# Designing a minibinder for a Marinimicrobia pyrophosphokinase

The target is 2-amino-4-hydroxy-6-hydroxymethyldihydropteridine pyrophosphokinase from a Marinimicrobia bacterium.

Target sequence: MMLNIFQQFIMDNSVFLSIGTNSGDKIKNLNLLLKNIKKKSINILKISSIYNSEPFESNCKNNFYNIVIEVQTHYSLLDFFNITQIIEEDMGRKIKNNPDIERIIDIDILTYENVVFSSKNLIIPHTEIHKRKFVLIPWSEISSDYIIPKYNKTVKFLLNNVKDSSKVCKLDCRL

Starting binder: MSKKEKLKEKRKELFKEIDEMTDDNFKKLYGENAKGEPPSGRAERIKRGMKHVVAEYLASLLQ

Predicted starting complex, target first:
């Protein structure tokens, strides 16, 4: 039997999202993203602090602001992913004066309940979770004891074992 | 009906759902008032990407 990833049912599905932005007014981008999520009646349960992550070759304007959030949704995985794709598409075009489609916001689904799903453009749980401090640090802030499906390890365990040497710093601004 | 034929019917059903959900979600987020109605190119890119996800998954069930 196929998983309930394609069917909508009256359920409260827990979803963790990693959200990043590296251009424009980054705080405004994160707040606009949260507003769009609420507009779809998706309940935001937890929001991490904002973390600044620096790529190896970049020092200034290429820095990312990253958060992890937990949301509760009645949408199926497919419908929820559709919503994230629409938000990314719209924010990339409406916020920039460039008519080319560029994304100023990245929305990654880290987990959707206990679903394990793999397709070229959608892999749940996300494949890079165990490699990225900019995901694990904010995630550990809000849900360190959460056991990640497929990995069967806590967020804290993966953070303690990550081999990412990048700098990730907590900011003192709030969303 | 063979497993392959059942999956082709499911794919048609899901492709129709993707078309409908994409249009509905764009309208609800960015409807006429917000001028967020997608140009046909934006909506079609999203629909195509979603359909690829579904098609690849369904094909994997034949293995």
């Amino acid at each position: 039997m196929m998983l309930n990833i394609f069917q909508q049912f009256i359920m409260d599905n827990s979803v963790f999202l990693s959200i990043g932005t590296n251009s424009g007014d980054k705080i405004k981008n994160l707040n606009l993203l949260l507003k769009n999520i609420k507009k779809k009646s998706i309940n935001i349960l937890k929001i991490s602090s904002i973390y600044n992550s620096e790529p190896f070759e970049s020092n200034c304007k290429n820095n990312f602001y990253n958060i992890v959030i937990e949301v509760q949704t009645h949408y199926s995985l497919l419908d929820f992913f559709n919503i994230t794709q629409i938000i990314e598409e719209d924010m990339g075009r409406k916020i920039k004066n460039n008519p080319d489609i560029e994304r100023i916001i990245d929305i990654d689904i880290l987990t959707y309940e206990n679903v394990v799903f793999s397709s070229k453009n959608l892999i749940i749980p996300h494949t890079e979770i165990h490699k990225r401090k900019f995901v694990l640090i904010p995630w550990s802030e809000i849900s360190s004891d959460y056991i990640i499906p497929k990995y069967n390890k806590t967020v804290k365990f993966l953070l303690n074992n990550v081999k990412d040497s990048s700098k990730v710093c907590k900011l003192d601004c709030r969303l | 009906m063979s497993k392959k034929e059942k999956l082709k019917e499911k794919r048609k059903e899901l492709f129709k759902e993707i078309d409908e959900m994409t249009d509905d979600n764009f309208k609800k987020l960015y409807g006429e008032n917000a001028k967020g109605e997608p140009p046909s190119g934006r909506a079609e890119r999203i629909k195509r990407g979603m359909k690829h996800v579904v098609a690849e998954y369904l094909a994997s069930l034949l293995q």

All structures and binding outcomes here are computer predictions, not measurements.

## Helix 2 and its neighbors

The first design combines K28M, H52F and Y57T. In helix 1, the binder's Lys28 lies near the target's like-charged Lys40. In helix 2, His52 grazes the target's Ser119, Lys120 and Asn121, while Tyr57 rests on the target's Ile5, Phe6 and Phe117. The set is predicted to underperform the incumbent, the best design so far, so the starting binder stays.

Met28 now contacts the target's Lys40, and Phe52 its Lys120 and Asn121. Thr57 trades the target's Ile5 for Met2, and the binder's Val53 loses its hold on the target's Ser119 and Leu122. Removing a ring from a hydrophobic patch may be the cost, though no replacement is tested alone.

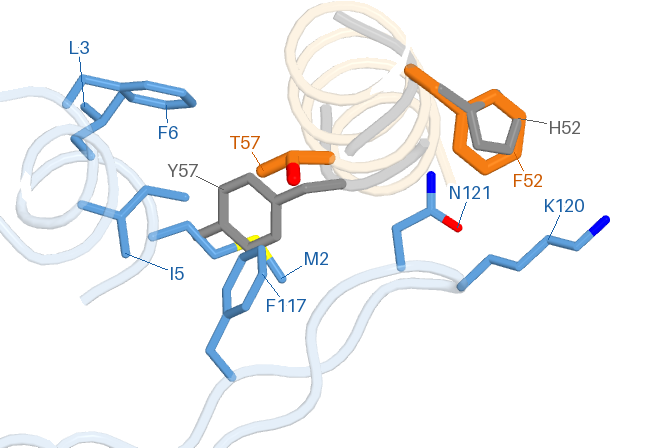
Y57T and H52F near the target's Ile5, Phe6, Phe117, Lys120 and Asn121, with old side chains gray, new ones orange and target residues blue. These views use one predicted model apiece and draw its polar contacts as dashes; the description keeps to bonds found in a majority of the models.

Next come F26H, R42Y and G49M. The binder's Phe26 touches the target's Ile86, and Gly49 has no stable partner. Arg42 forms salt bridges with the target's Glu89 and Asp90 but sits near its positive Arg93. There is reason to expect that this trio makes binding stronger, and it becomes the incumbent.

His26 still meets the target's Ile86, Tyr42 lies against its Glu89 and hydrogen-bonds to Asp90, and Met49 reaches its Phe81, Gln85 and Asn121. Covering more surface and relieving repulsion could both help, but the credit cannot be divided.

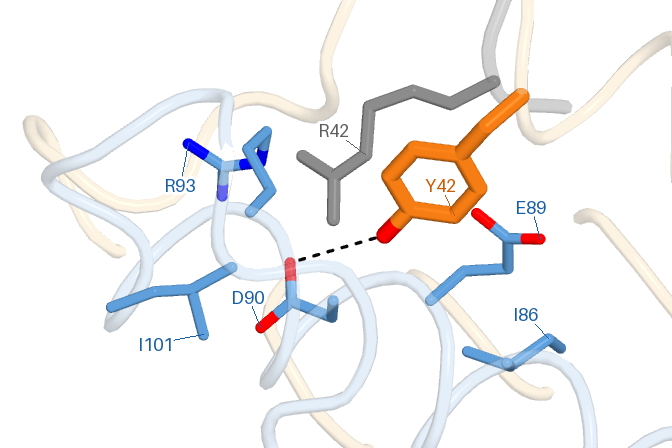
R42Y beside the target's Glu89, Asp90 and Arg93.

## Helix 1 and the target's Phe6 patch

I18L alters a helix 1 residue with no lasting target contact in the incumbent. The variant is thought to be far less able to bind and is dropped. No reliable bound arrangement emerges, which the contacts do not explain. Perhaps isoleucine's shape matters within the binder itself.

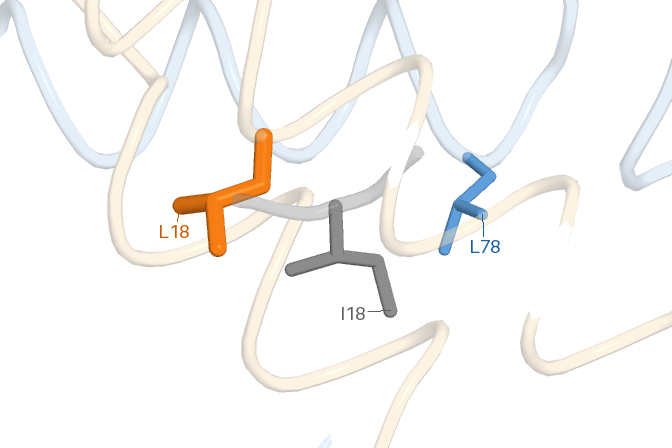
I18L, overlaid on the earlier pose, near the target's Leu78.

T22S trims a methyl group from the binder's Thr22, which hydrogen-bonds to the target's Asn82. This presumably makes the binder far inferior to the incumbent, which stays. The model cannot place the variant with confidence. Serine keeps a hydroxyl, so the methyl may help orient that group or support local packing.

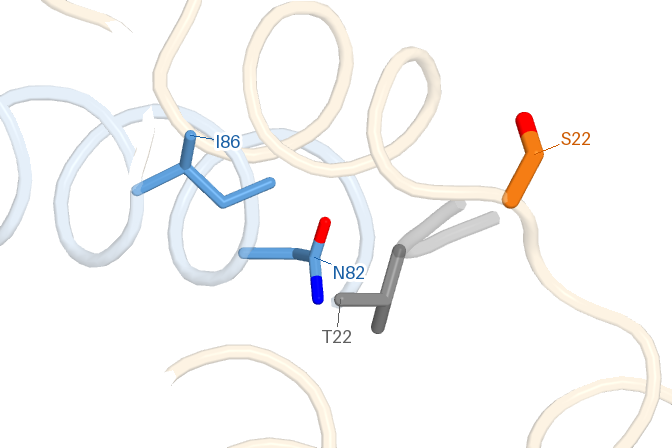
T22S, overlaid on the earlier pose, by the target's Asn82 and Ile86.

L14P replaces the helix 1 leucine that leans on the target's Phe6. The prediction places it below the incumbent, and Leu14 remains. Pro14 makes no consistent target contact. Proline also lacks the backbone hydrogen-bond donor that a helix uses, so it may disturb the fold too.

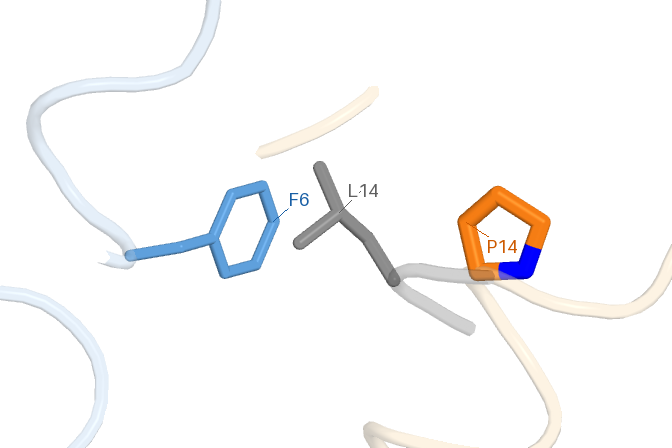
L14P near the target's Phe6.

Y57F removes the hydroxyl from the binder's Tyr57, which covers the target's Ile5, Phe6 and Phe117. It would seem that predicted affinity stays about where it was, so the incumbent is kept. Phe57 touches the same residues, suggesting that the ring does the work and the hydroxyl adds little.

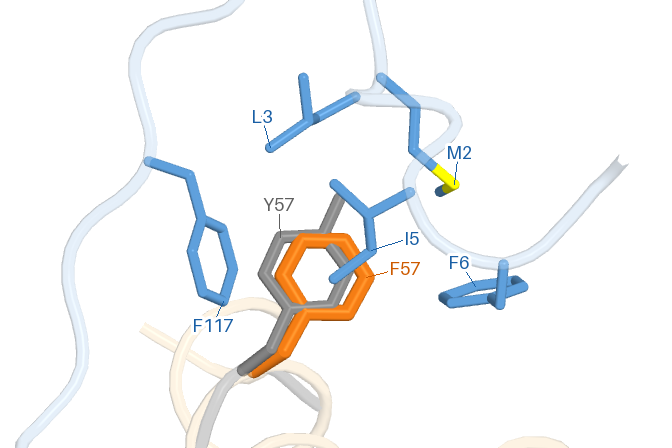
Y57F among the target's Ile5, Phe6 and Phe117.

N25V changes a helix 1 asparagine that hydrogen-bonds to the target's Lys40, Asp79 and Asn82 and touches its Ile83. The design is computed to underperform the incumbent by a wide margin and is discarded. It yields no dependable pose. Asparagine's amide both donates and accepts hydrogen bonds, whereas valine's side chain does neither, probably leaving these polar partners unsatisfied.

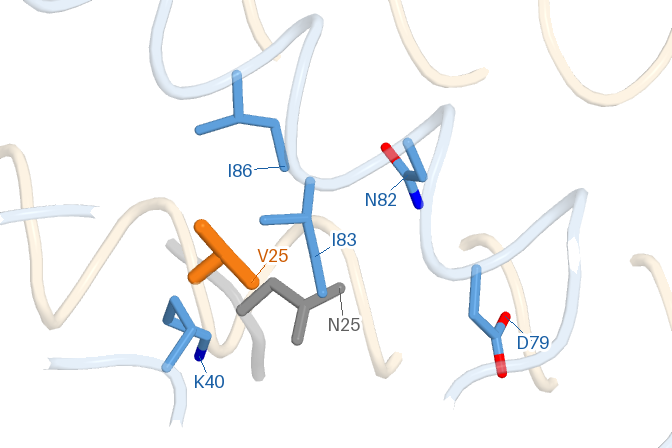
N25V facing the target's Lys40, Asp79, Asn82 and Ile83.

The next design joins L14V, V54L and E56K. The binder's Leu14 and Val54 both touch the target's Phe6, while Glu56 meets its Ser119 and hydrogen-bonds to the backbone of Lys120. The expectation is much weaker binding, and the incumbent stands.

The bound position becomes uncertain. Reshaping the contacts around the target's Phe6 could be responsible, as could putting a positive charge beside its Lys120.

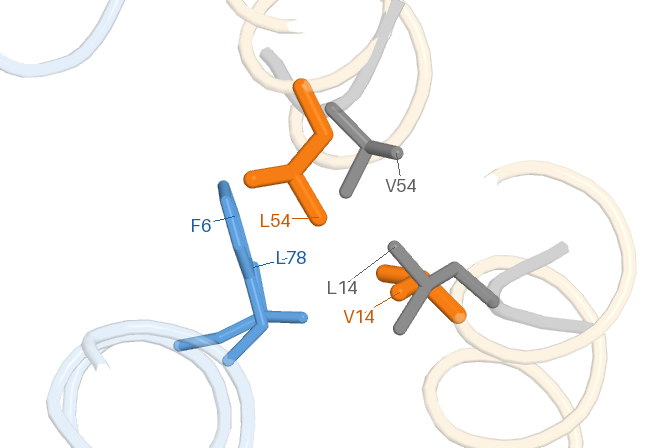
V54L and L14V, overlaid on the earlier pose, near the target's Phe6 and Leu78.

## The surface around the target's Phe81

M21N, I46V and M49L arrive together. The binder's Met21 lies on the target's Asp79 and Asn82, Ile46 on its Gln85, Ile86 and Glu89, and Met49 on its Phe81, Gln85 and Asn121. The variant is thought to be less able to bind, so none carries forward.

Val46 and Leu49 keep their partners, but Asn21 only brushes its own, and the binder's Asn25 loses its hydrogen bond to the target's Asp79. That points tentatively to position 21.

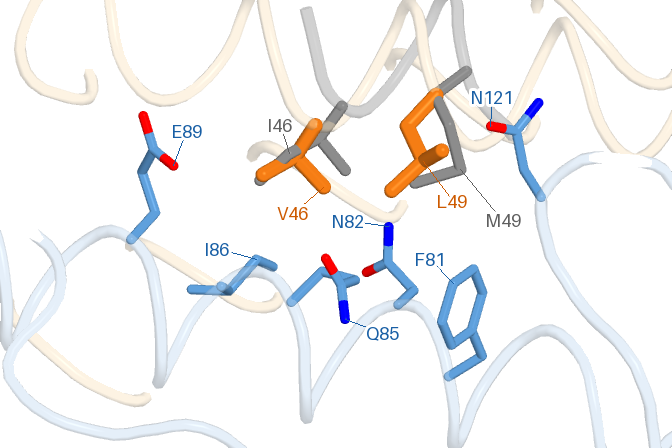
I46V and M49L against the target's Phe81, Gln85, Ile86, Glu89 and Asn121.

V53M lengthens a helix 2 side chain that touches the target's Phe117 and Leu122. For binding, this presumably makes the design superior to the incumbent, and it takes over. Met53 keeps those partners and also reaches the target's Phe81. A flexible, unbranched chain seems to fill this hydrophobic site more completely than valine.

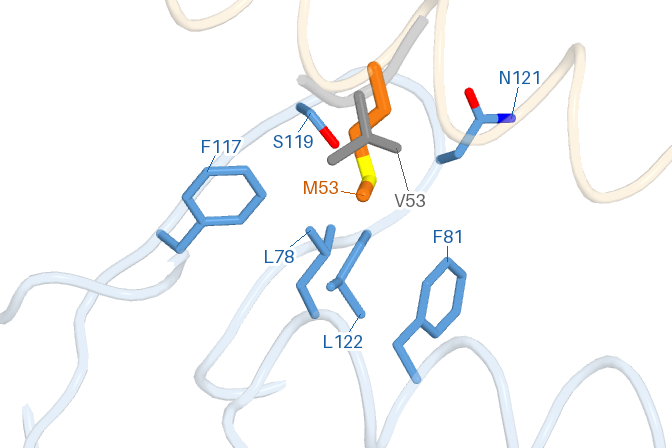
V53M among the target's Phe81, Phe117 and Leu122.

M53F puts a ring at that same site, against the target's Phe81, Phe117 and Leu122. The prediction places it far below the incumbent, so Met53 stays. No convincing complex forms in the model. The site apparently rewards reach but cannot accommodate a broad, rigid ring.

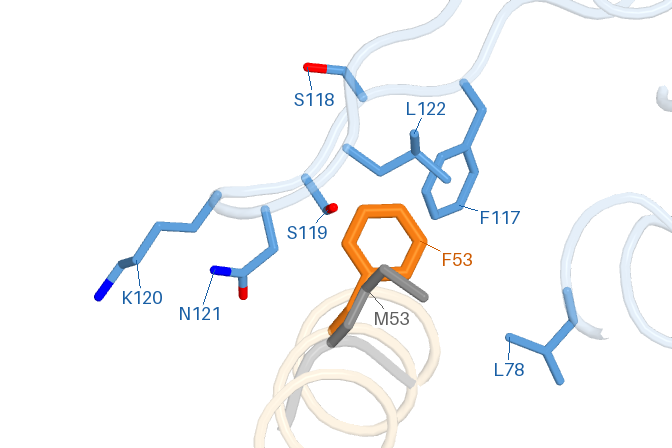
M53F, overlaid on the earlier pose, near the target's Phe117 and Leu122.

## The target's Asn82 to Asp90 stretch and nearby lysines

H26F, L29T and Y42K form the next design. The binder's His26 only skims the target's Ile86. Leu29 rests on the target's Asn36 and Lys40, with a backbone hydrogen bond to Lys39. Tyr42 lies along the target's Glu89 and Asp90, hydrogen-bonding to the latter. Predicted affinity would seem to end up far lower, and the incumbent holds.

Phe26 sits on the target's Ile86, while Thr29 hydrogen-bonds to its Lys40 and shifts toward Ile86 and Asp90. Lys42 forms a salt bridge with the target's Glu89 but approaches its positive Arg93. The binder's Asn25 loses its bond to the target's Lys40. A displaced helix 1 and renewed repulsion may outweigh the new contacts.

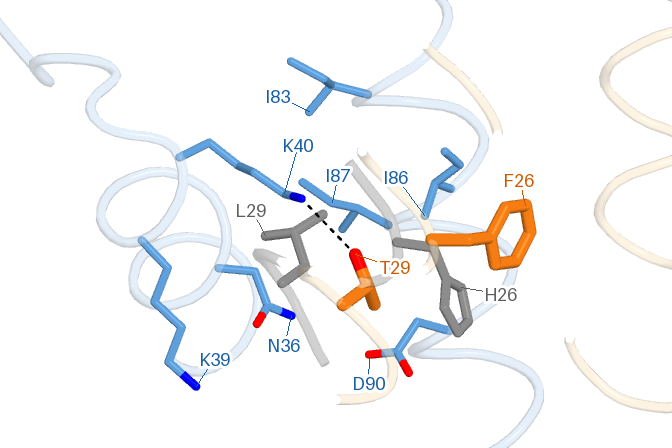
L29T and H26F near the target's Asn36, Lys39, Lys40, Ile86 and Asp90.

Another design combines M21E, Y30L and Y57F. The binder's Met21 covers the target's Leu78, Asp79 and Asn82, Tyr30 its Ile86 and Asp90, and Tyr57 its Met2, Phe6 and Phe117. The set is predicted to fall well short of the incumbent and is set aside.

Glu21 scarcely reaches the target's Asn82, Leu30 loses the target's Ile86, and the binder's Asn25 again loses the target's Asp79. Phe57 keeps its partners and adds the target's Ile5. Since Y57F alone was neutral earlier, suspicion falls on the other replacements, particularly the negative charge introduced near the target's Asp79.

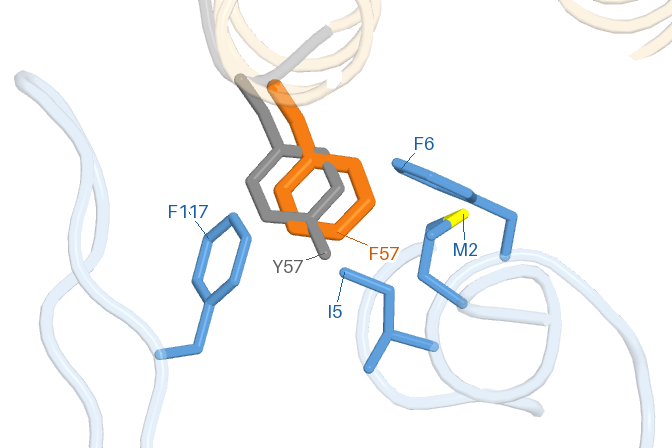
Y57F beside the target's Met2, Ile5, Phe6 and Phe117.

L14K, Y30R and Y42I follow. The binder's Leu14 touches the target's Phe6, Tyr30 its Ile86 and Asp90, and Tyr42 its Glu89 and Asp90. There is reason to expect weaker binding, so the incumbent is unchanged.

Lys14 still meets the target's Phe6, but Arg30 hardly touches the target's Asp90 despite the opposite charge. Ile42 keeps only the target's Glu89 and has no hydroxyl to offer. The tyrosines may fit this edge better, although the effects are not separated.

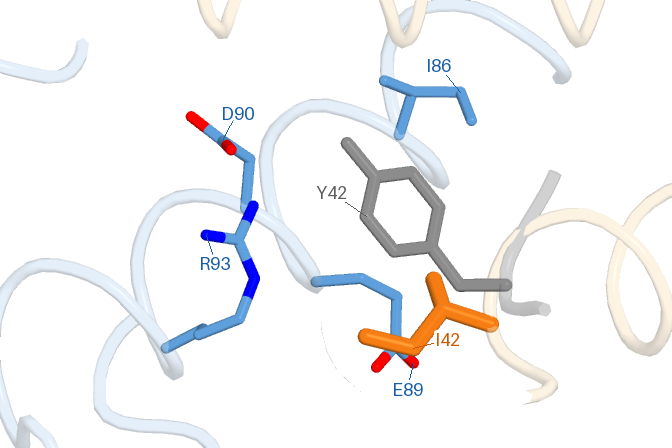
Y42I near the target's Glu89, Asp90 and Arg93.

I46E puts an acid where the binder's Ile46 nestles against the target's Gln85, Ile86 and Glu89. The variant is thought to be much less able to bind and is not kept. Its placement is unresolved. Glutamate probably sacrifices hydrophobic contact with the target's Ile86 while repelling its Glu89.

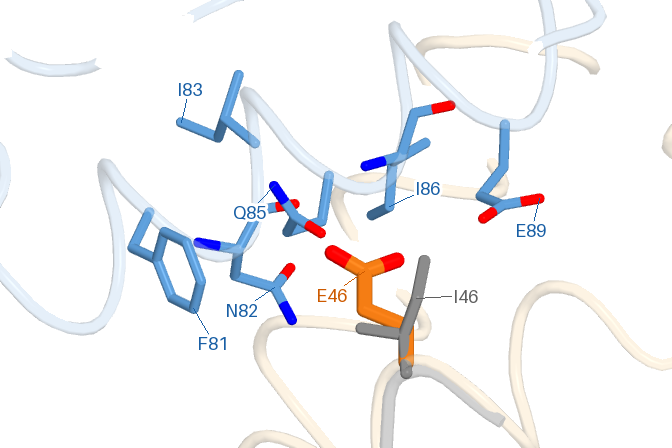
I46E, overlaid on the earlier pose, facing the target's Gln85, Ile86 and Glu89.

M21F, R45L and I46V are tried together. The binder's Met21 contacts the target's Leu78, Asp79 and Asn82, Arg45 forms a salt bridge with its Glu89, and Ile46 touches its Gln85, Ile86 and Glu89. The combination is presumably far inferior to the incumbent at binding, and is dropped.

No trustworthy pose is found. An earlier design with Val46 kept that position's contacts, so a bulky ring at 21 or the missing salt bridge seems the likelier cause.

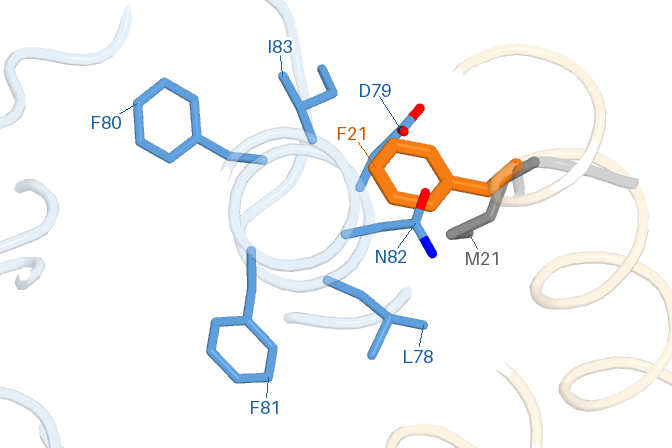
M21F, overlaid on the earlier pose, near the target's Leu78, Asp79 and Asn82.

L29D replaces the binder leucine that lies on the target's Asn36 and Lys40 and bonds through its backbone to Lys39. The model ranks it far below the incumbent, which remains. Asp29 makes only glancing contact with the target's Lys39 and Lys94, and the binder's Asn25 loses the target's Ile83. Nearby lysines might seem to invite an acid, but leucine's nonpolar bulk appears to matter more.

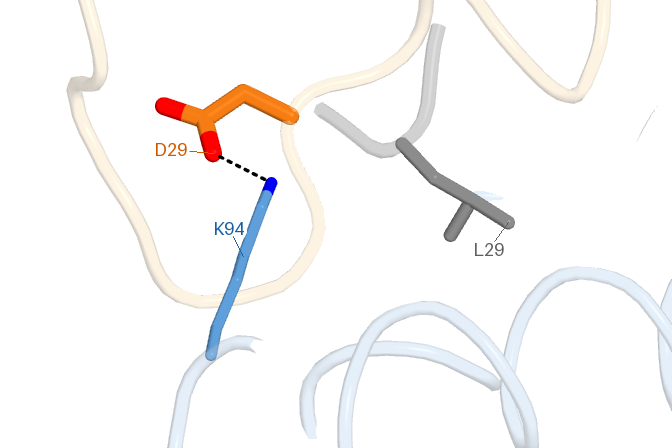
L29D, with the old binder overlaid on the new pose, near the target's Lys94.

Y30H, R45Y and I46T change the binder's Tyr30, which rests on the target's Ile86 and Asp90, along with Arg45, paired with its Glu89, and Ile46, set against its Gln85, Ile86 and Glu89. It would seem that predicted affinity drops sharply, and the incumbent stays.

The model gives no settled arrangement. Smaller, more polar residues around the target's Ile86 may combine with the lost salt bridge to undermine this edge.

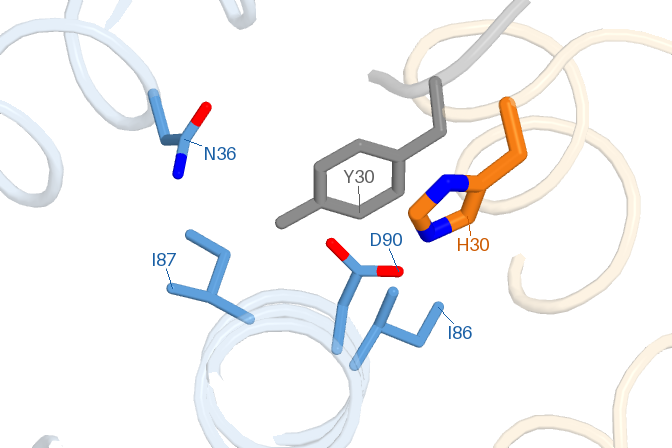
Y30H, overlaid on the earlier pose, near the target's Ile86 and Asp90.

## The whole interface

The best design carries F26H, R42Y, G49M and V53M. It is predicted to bind better than the starting binder, with a confidently modelled interface.

Final binder: MSKKEKLKEKRKELFKEIDEMTDDNHKKLYGENAKGEPPSGYAERIKRMMKHMVAEYLASLLQ

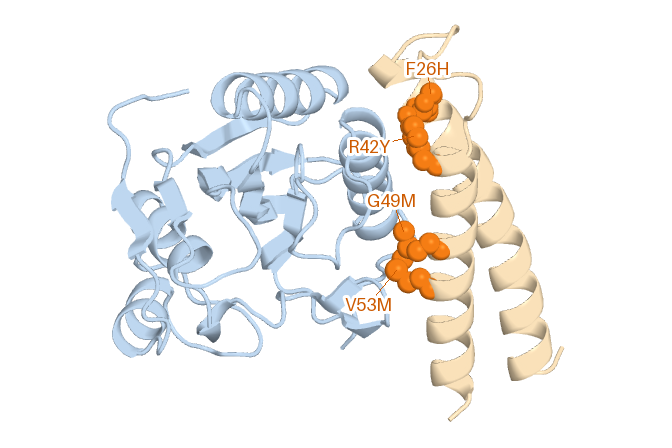
The final complex, with the target pale blue, the binder pale orange and the side chains that differ from the start as orange spheres.

On helix 1, the predictions favor Asn25 and Thr22 for hydrogen bonding around the target's Asn82, flanked by nonpolar Met21 and Leu29. They also favor Leu14 against the target's Phe6, and retaining Ile18 despite its lack of steady contact.

On helix 2, they favor hydrophobic Ile46 against the target's Ile86, and methionines at 49, 50 and 53 around its Phe81. Of these methionines, only Met53 is shown to help on its own. Binder position 57 accepts tyrosine or phenylalanine. Tyr30, Tyr42 and Arg45 appear to suit the target's acidic edge at Glu89 and Asp90, though that evidence comes from combined replacements.

The predictions argue against acids at binder positions 29 and 46, proline at 14, phenylalanine at 53 and loss of the amide at 25. Even the conservative I18L and T22S fare poorly in the model, so this target seems to want the right side-chain shape as much as the right chemistry.